# Mutating a minibinder against sucrose-6-phosphate hydrolase

The target was sucrose-6-phosphate hydrolase from Bacillota, possibly just one domain of it.

Target sequence: MRQWTRQERYRILHDPQELWDMHEKISKSNYRQSFHIQPITGLLNDPNGFVWHDNKWHLFYQWCPWGAVHGLKYWYHIVSKDLVTWKNLGVCIMPDREYDNKGAYSGSAMPIGDSLYLYYTGNHRDEDWTRRSYTCLAKLKDDGWVEKYPLPLFGPNPKYSEHQRDPKIFM

Starting binder: QSLEELIQRLEQAYQEMSEKHERAMEHAADDGDDFDDPEGFRAYMDFLDSMQAYIIAMEELEEALQ

Computed backbone of the complex, before any changes:
């Protein structure tokens, strides 16, 4: 596996065309076919949400555009009517706020009325790379975009944050 | 329902969610991969239920402010 720099692993995808290109790559790749065929348990290594809402199953998972390399994480969204065939809807949570500036981590999805709410862990790094985490809320919109609440529900979370354990960050 | 009552319900729901969040965080693994704790699972589900209650209270207040 090629070693990645910190900048490469944590580069955010702001460009809509680049996001679309990655979506097309996933939708057509052997990775997508393996993901599509694999049991739900394979998807739950990074569980973020699995709910029935609006006559379909919704599954959300943490996703790094750079494949097996630990780096900047997004939430990816897929849907199914039968738990066998899945349609890729794309990224639904980008790490584009100060409180999640280095990743959108684990959480869950909650259908409430006609809306689908998502809570997630916002991963933040200071300039000196000090990690802080926040509990964040967002609302999935009908157009596929996420509306984030402006502030986290909680944080910085007081639980011990481990030192970074990903050996690929500093080799 | 008065605006004051809706605000009070939202504050109460937030406080309850805060307590459930703390219990859930006490059971969280450092790397997020370890779910071998039945009490941790219950704490997590209680937190999700309290978040639902908070969101409902928030929606009710937002509707009243229209």
């Amino acid at each position: 596996m090629r070693q990645w720099t910190r900048q490469e692993r944590y580069r955010i995808l702001h460009d809509p065309q680049e996001l679309w290109d990655m979506h097309e790559k996933i939708s057509k790749s052997n990775y997508r076919q393996s993901f599509h065929i694999q049991p739900i348990t394979g998807l739950l290594n990074d569980p973020n949400g699995f709910v029935w809402h609006d006559n379909k199953w919704h599954l959300f998972y943490q996703w790094c555009p750079w494949g097996a390399v630990h780096g900047l994480k997004y939430w990816y969204h897929i849907v199914s009517k039968d738990l066998v065939t899945w349609k890729n809807l794309g990224v639904c949570i980008m790490p584009d706020r100060e409180y999640d500036n280095k990743g959108a981590y684990s959480g869950s999805a909650m259908p409430i009325g006609d809306s689908l709410y998502l809570y997630y862990t916002g991963n933040h790094r200071d300039e000196d790379w000090t990690r802080r985490s926040y509990t964040c809320l967002a609302k999935l919109k009908d157009d596929g975009w996420v509306e984030k609440y402006p502030l986290p529900l909680f944080g910085p979370n007081p639980k011990y944050s481990e030192h970074q354990r990903d050996p690929k960050i500093f080799m | 329902q008065s605006l004051e009552e809706l605000i009070q319900r939202l504050e109460q729901a937030y406080q309850e969610m805060s307590e459930k969040h703390e219990r859930a965080m006490e059971h969280a693994a450092d790397d997020g991969d370890d779910f071998d704790d039945p009490e941790g699972f219950r704490a997590y589900m209680d937190f999700l239920d309290s978040m639902q209650a908070y969101i409902i209270a928030m929606e009710e207040l937002e509707e009243a402010l229209q």

Every structure and outcome here was computed, and none was measured.

## Asp30→Gly

The binder's Asp30→Gly mutant scored about level with the starting design. Asp30, on helix 1, had only grazed target Arg165, and glycine made no lasting contact, so there was probably little to lose. The binder shifted, and its Met25 backbone gained a hydrogen bond to target Tyr160.

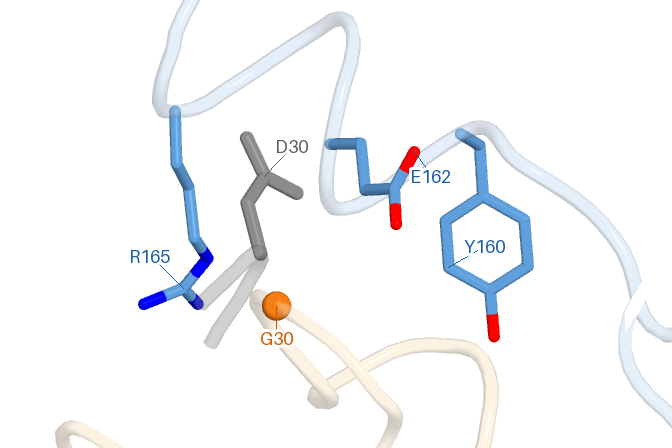
Asp30→Gly near target Tyr160, Glu162 and Arg165, with the old side chain gray, the new one orange and target residues blue. These views use one predicted model apiece and draw its polar contacts as dashes; the text counts only contacts that most of the models share.

## Asp30→Ser

Predicted affinity was also essentially unchanged with Asp30→Ser. The short, neutral serine gave up the faint contact with target Arg165, again suggesting that the negative charge contributed little.

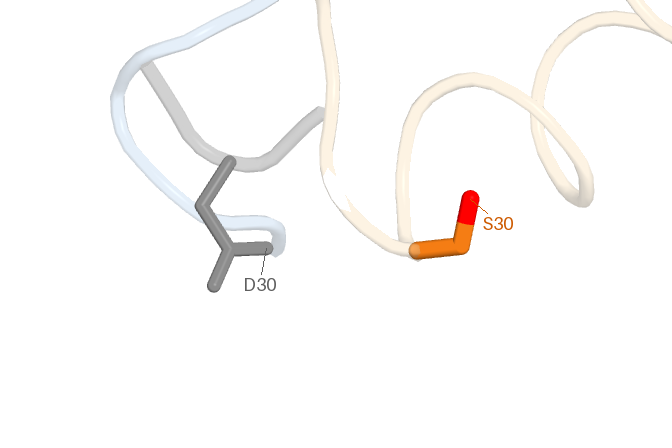
Asp30→Ser, with the old binder overlaid on the new pose and no target residue close enough to draw.

## Met58→Leu/Glu59→Trp

Met58→Leu/Glu59→Trp was far inferior by the score. On helix 2, Leu58 still rested against target Tyr149, as methionine had. Glu59 had packed against and hydrogen-bonded to target Tyr117, which tryptophan hardly reached. The binder moved, bringing its Ile55 against target Met110. Losing the hydrogen bond may have hurt, but neither change was tested alone.

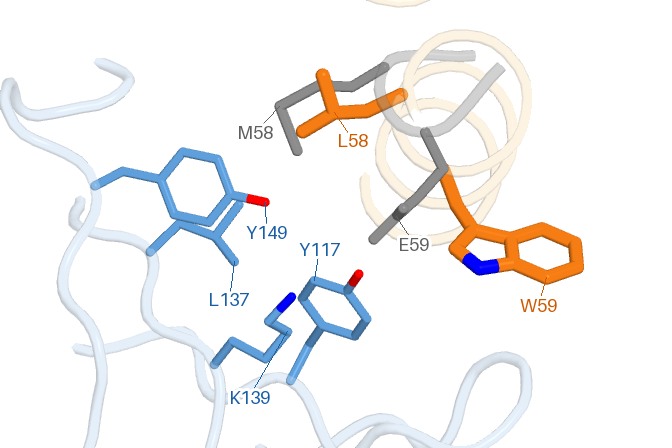
Met58→Leu/Glu59→Trp beside target Tyr117, Leu137, Lys139 and Tyr149.

## Met17→Trp

Met17→Trp lowered predicted affinity sharply. Met17, on helix 1, had nestled against target Leu153 and Phe154, and the mutant could not be placed with confidence. A flexible methionine can mold itself to a hydrophobic surface, whereas the rigid indole was probably too bulky here.

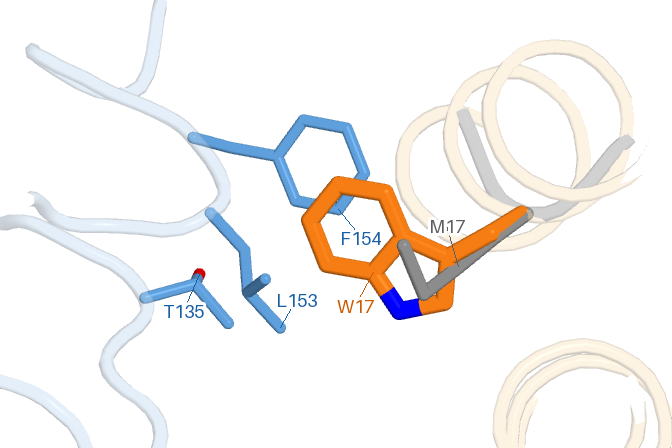
Met17→Trp overlaid on the earlier pose, near target Thr135, Leu153 and Phe154.

## Phe47→Val

By the score, Phe47→Val was much inferior to the working design. Phe47, on helix 2, had leaned on target Tyr119, while valine held no stable contact. The pose shifted, and binder His21 lost its hydrogen bond to target Thr135. The ring's reach may have helped seat both helices.

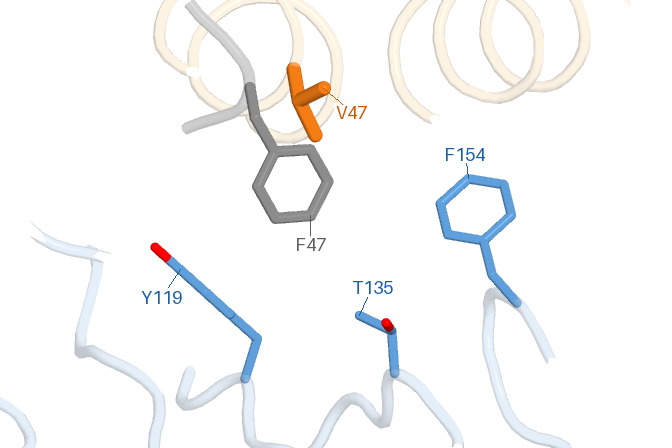
Phe47→Val with target Tyr119, Thr135 and Phe154.

## Asp30→Glu/Tyr44→Asn

The double mutant Asp30→Glu/Tyr44→Asn left predicted affinity about where it was. Neither new residue engaged the target steadily, although Tyr44, on helix 2, had packed against and hydrogen-bonded to target Tyr119. As the binder resettled, its Phe47 met target Phe154, and its Leu48 and Gln52 met target Met110, perhaps offsetting the loss.

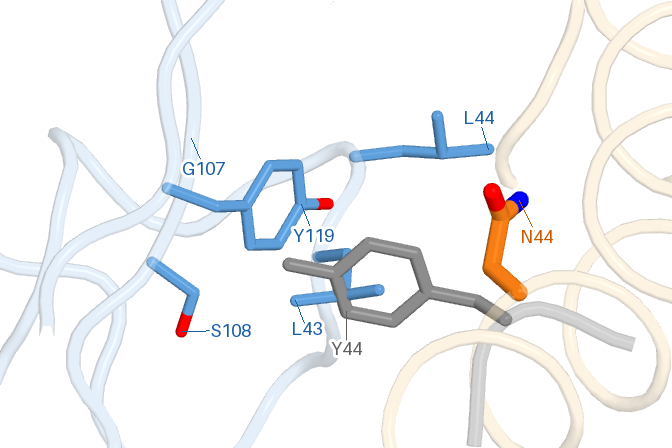
The Tyr44→Asn change near target Gly107, Ser108 and Tyr119.

## Met51→Leu

Met51→Leu made no real difference to the score. In the middle of helix 2, Met51 had touched target Met110, Tyr119 and Leu153, and leucine kept the first two. The pose shifted, breaking binder Tyr44's hydrogen bond to target Tyr119. Another hydrophobic side chain of similar size apparently sufficed.

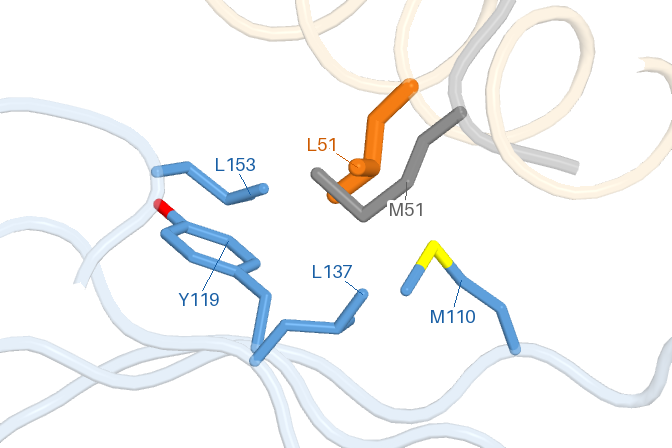
Met51→Leu among target Met110, Tyr119, Leu137 and Leu153.

## Met45→Gln/Glu59→Arg

Predicted affinity was higher for Met45→Gln/Glu59→Arg, which became the working design. On helix 2, Met45 had lacked a regular partner, and glutamine just brushed target Phe170. Arg59 preserved both interactions with target Tyr117. Long and positively charged, it also packed against Ile112, hydrogen-bonded to Ser115 and formed a salt bridge with Asp114 on the target.

The pose adjusted too, bringing binder Met25 onto target Pro158 and binder Ile55 onto target Met110. Arginine's contacts looked persuasive, but this mutant could not show which change mattered.

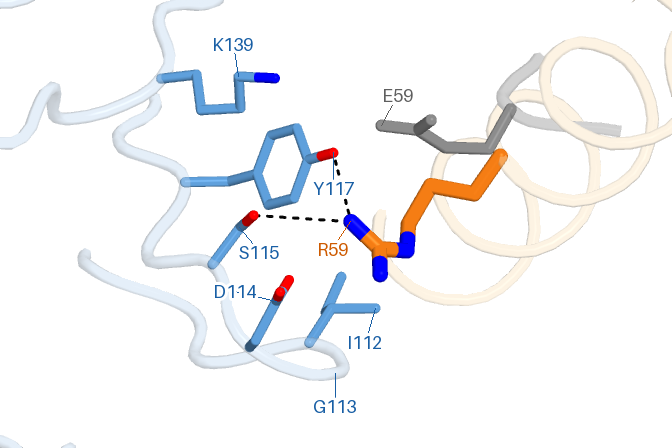
The Glu59→Arg change beside target Ile112, Asp114, Ser115 and Tyr117.

## Phe47→Leu/Ile55→Arg

Phe47→Leu/Ile55→Arg proved far inferior by the score, and no reliable pose emerged. Phe47 had contacted target Tyr119, while Ile55, on helix 2, had sat among target Met110, Ile112, Tyr117 and Leu137. Burying a charge in that greasy patch would probably be costly, though losing the ring at 47 could also have been responsible.

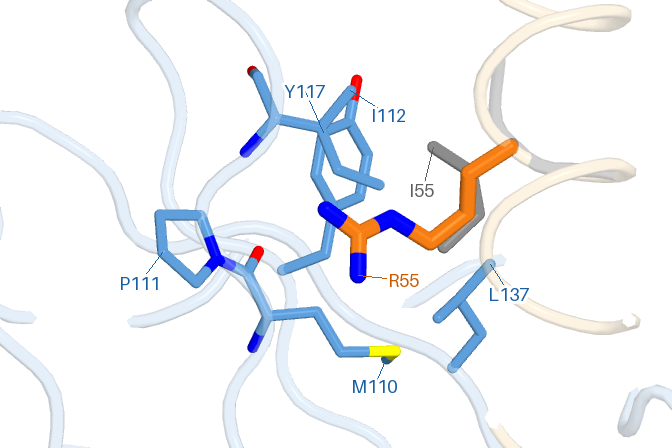
The Ile55→Arg change overlaid on the earlier pose, near target Met110, Ile112, Tyr117 and Leu137.

## Met25→Ala

With Met25→Ala, predicted affinity held roughly steady. Met25, on helix 1, had lain against Asn157 and Pro158 in a target loop, and alanine kept neither contact. That packing seemed to be dispensable.

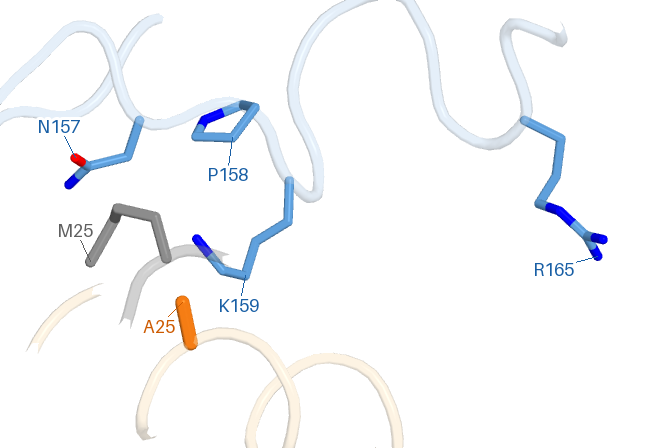
Met25→Ala near target Asn157, Pro158, Lys159 and Arg165.

## Asp30→Glu

Asp30→Glu, now made alone, scored on a par with the working design. Asp30 had no persistent contact in this background, and the longer glutamate only skimmed target Tyr160 in a shifted pose. Position 30 appeared too peripheral to matter much.

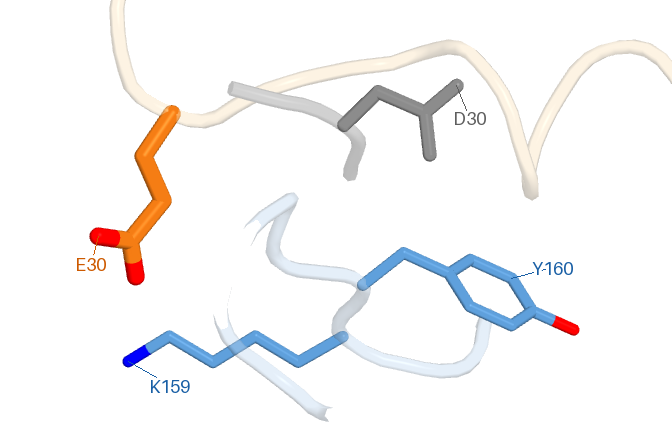
Asp30→Glu near target Lys159 and Tyr160, with the old binder overlaid on the new pose.

## Met51→Asn

Predicted affinity was much lower for Met51→Asn. Methionine had spanned target Met110, Tyr119 and Leu153, but with asparagine the binder's placement became uncertain. Since leucine had been tolerated, the likely problem was a short, polar amide in a hydrophobic site.

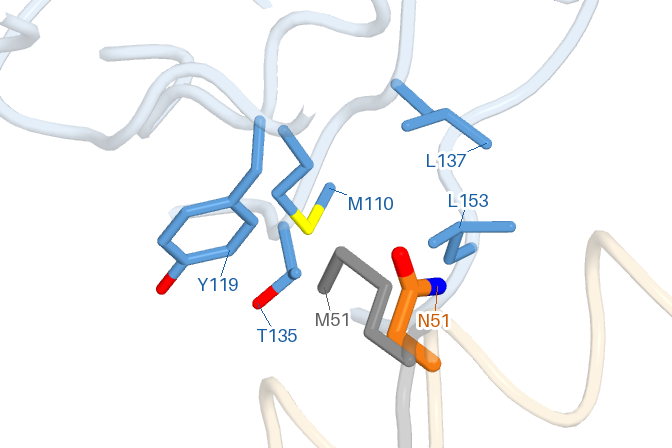
Met51→Asn amid target Met110, Tyr119, Leu137 and Leu153.

## Arg59→Glu

Reverting with Arg59→Glu left the score about the same, and the working design kept arginine. Glutamate retained the packing and hydrogen bond with target Tyr117 but gave up Ile112, Asp114 and Ser115. Binder Met25 also slid off target Pro158. Arginine's extra contacts therefore could not be credited with the earlier gain, and the shared hold on Tyr117 may have mattered more than charge.

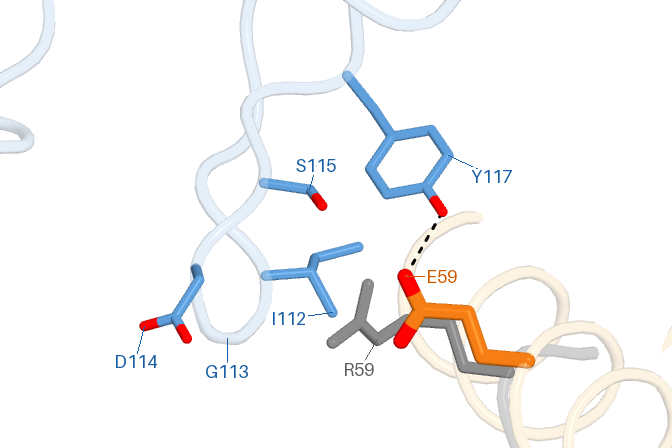
Arg59→Glu beside target Ile112, Asp114, Ser115 and Tyr117.

## Phe41→Ala/Ile55→Lys

The Phe41→Ala/Ile55→Lys mutant was greatly inferior by the score and yielded no trustworthy complex. Phe41, on helix 2, had made no consistent target contact, whereas Ile55 had filled the patch formed by target Met110, Ile112, Tyr117 and Leu137. A charge at 55 was again the natural suspect, but removing Phe41 might have disturbed the binder's own fold.

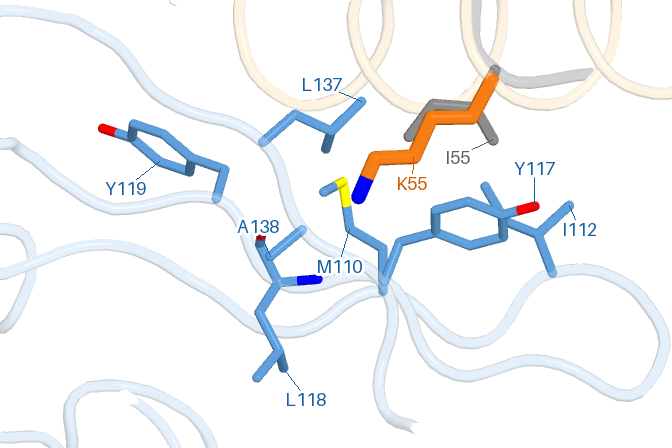
The Ile55→Lys change overlaid on the earlier pose, near target Met110, Ile112, Tyr117 and Leu137.

## Gln45→Glu

Gln45→Glu was neutral for predicted affinity. Glutamine's slight contact with target Phe170 disappeared and the pose shifted, with binder Leu48 reaching target Ser108 and binder Met25 leaving target Pro158. Glutamine itself did not seem essential either, so the earlier gain remained without a clear cause.

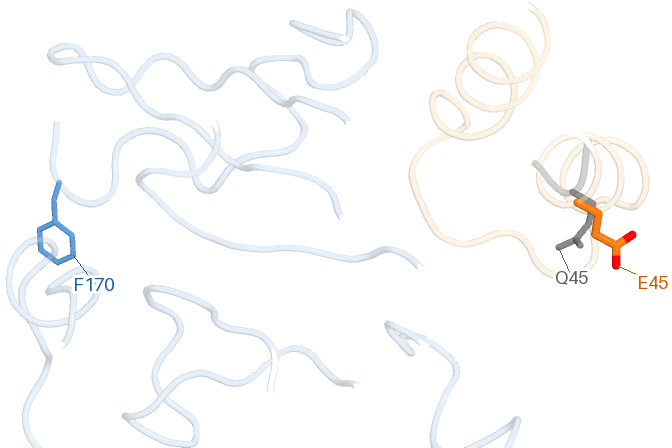
Gln45→Glu next to target Phe170.

## His21→Leu

A steep drop in predicted affinity followed His21→Leu, and the model found no convincing pose. His21, on helix 1, had packed against target Thr135 and Phe154 while hydrogen-bonding to Thr135. Leucine can pack but its side chain cannot hydrogen-bond, so the polar link, or histidine's flat shape, was probably important.

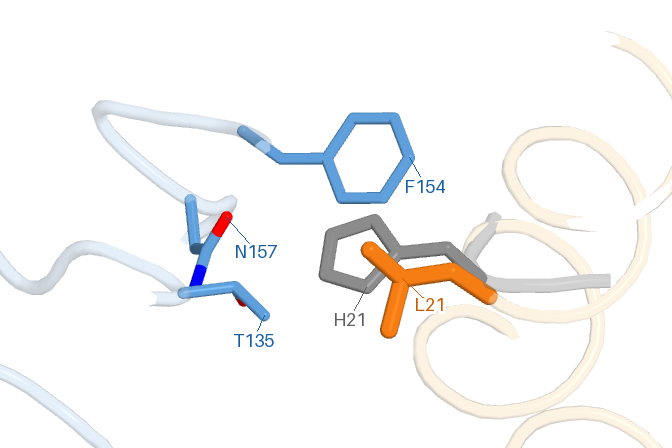
His21→Leu overlaid on the earlier pose, near target Thr135, Phe154 and Asn157.

## Asp31→Ala

Asp31→Ala was superior by the score and became the working design. Neither side chain at this helix 1 position held a steady target contact. Elsewhere, binder Met25 left target Pro158, binder Ile55 left target Met110, and binder Arg59 lost its salt bridge with target Asp114. The contacts did not explain the gain. Alanine favors helices more than aspartate does, so it may have steadied the binder itself.

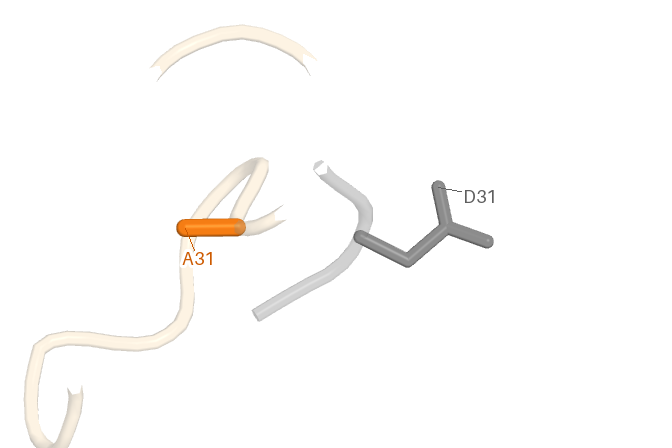
Asp31→Ala, with the old binder overlaid on the new pose and no target residue near enough to show.

## The resulting design

The best design carried Asp31→Ala/Met45→Gln/Glu59→Arg. It had higher predicted affinity than the starting binder and a confidently modelled interface.

Final binder: QSLEELIQRLEQAYQEMSEKHERAMEHAADAGDDFDDPEGFRAYQDFLDSMQAYIIAMRELEEALQ

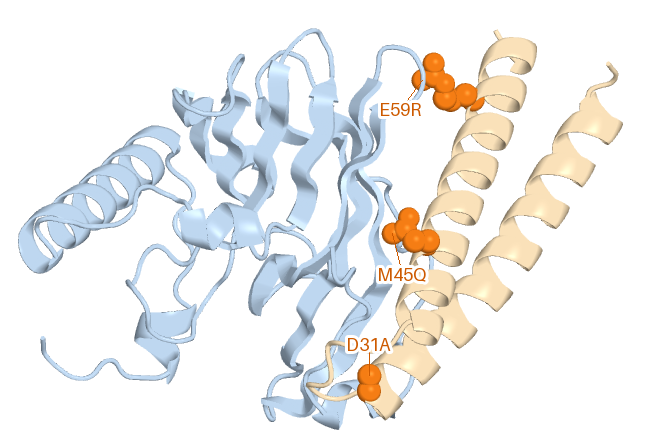
The final complex, with the target pale blue, the binder pale orange and the side chains that differ from the start as orange spheres.

## What this target wants from a binder

The predictions favored close hydrophobic packing, backed by a few hydrogen bonds. On helix 1, that meant a slim, flexible Met17 against target Leu153 and Phe154, and His21 bonding to target Thr135. Binder Tyr14 also bonded to the target's Leu153 backbone, though it was never varied.

On helix 2, they favored an aromatic Phe47 against target Tyr119, and methionine or leucine at 51 against target Met110 and Tyr119. They also supported keeping Ile55 against target Ile112, Tyr117 and Leu137, although it was only changed in pairs. At 59, either arginine or glutamate supplied a hydrogen bond to target Tyr117.

The edges were more forgiving. Binder positions 25, 30, 44 and 45 accepted substitutions, and alanine was preferred over aspartate at 31. The predictions argued against great bulk at 17, an aliphatic residue at 21, a small one at 47 and a short polar one at 51. Less directly, they also argued against positive charge at 55 and against pairing Leu58 with Trp59.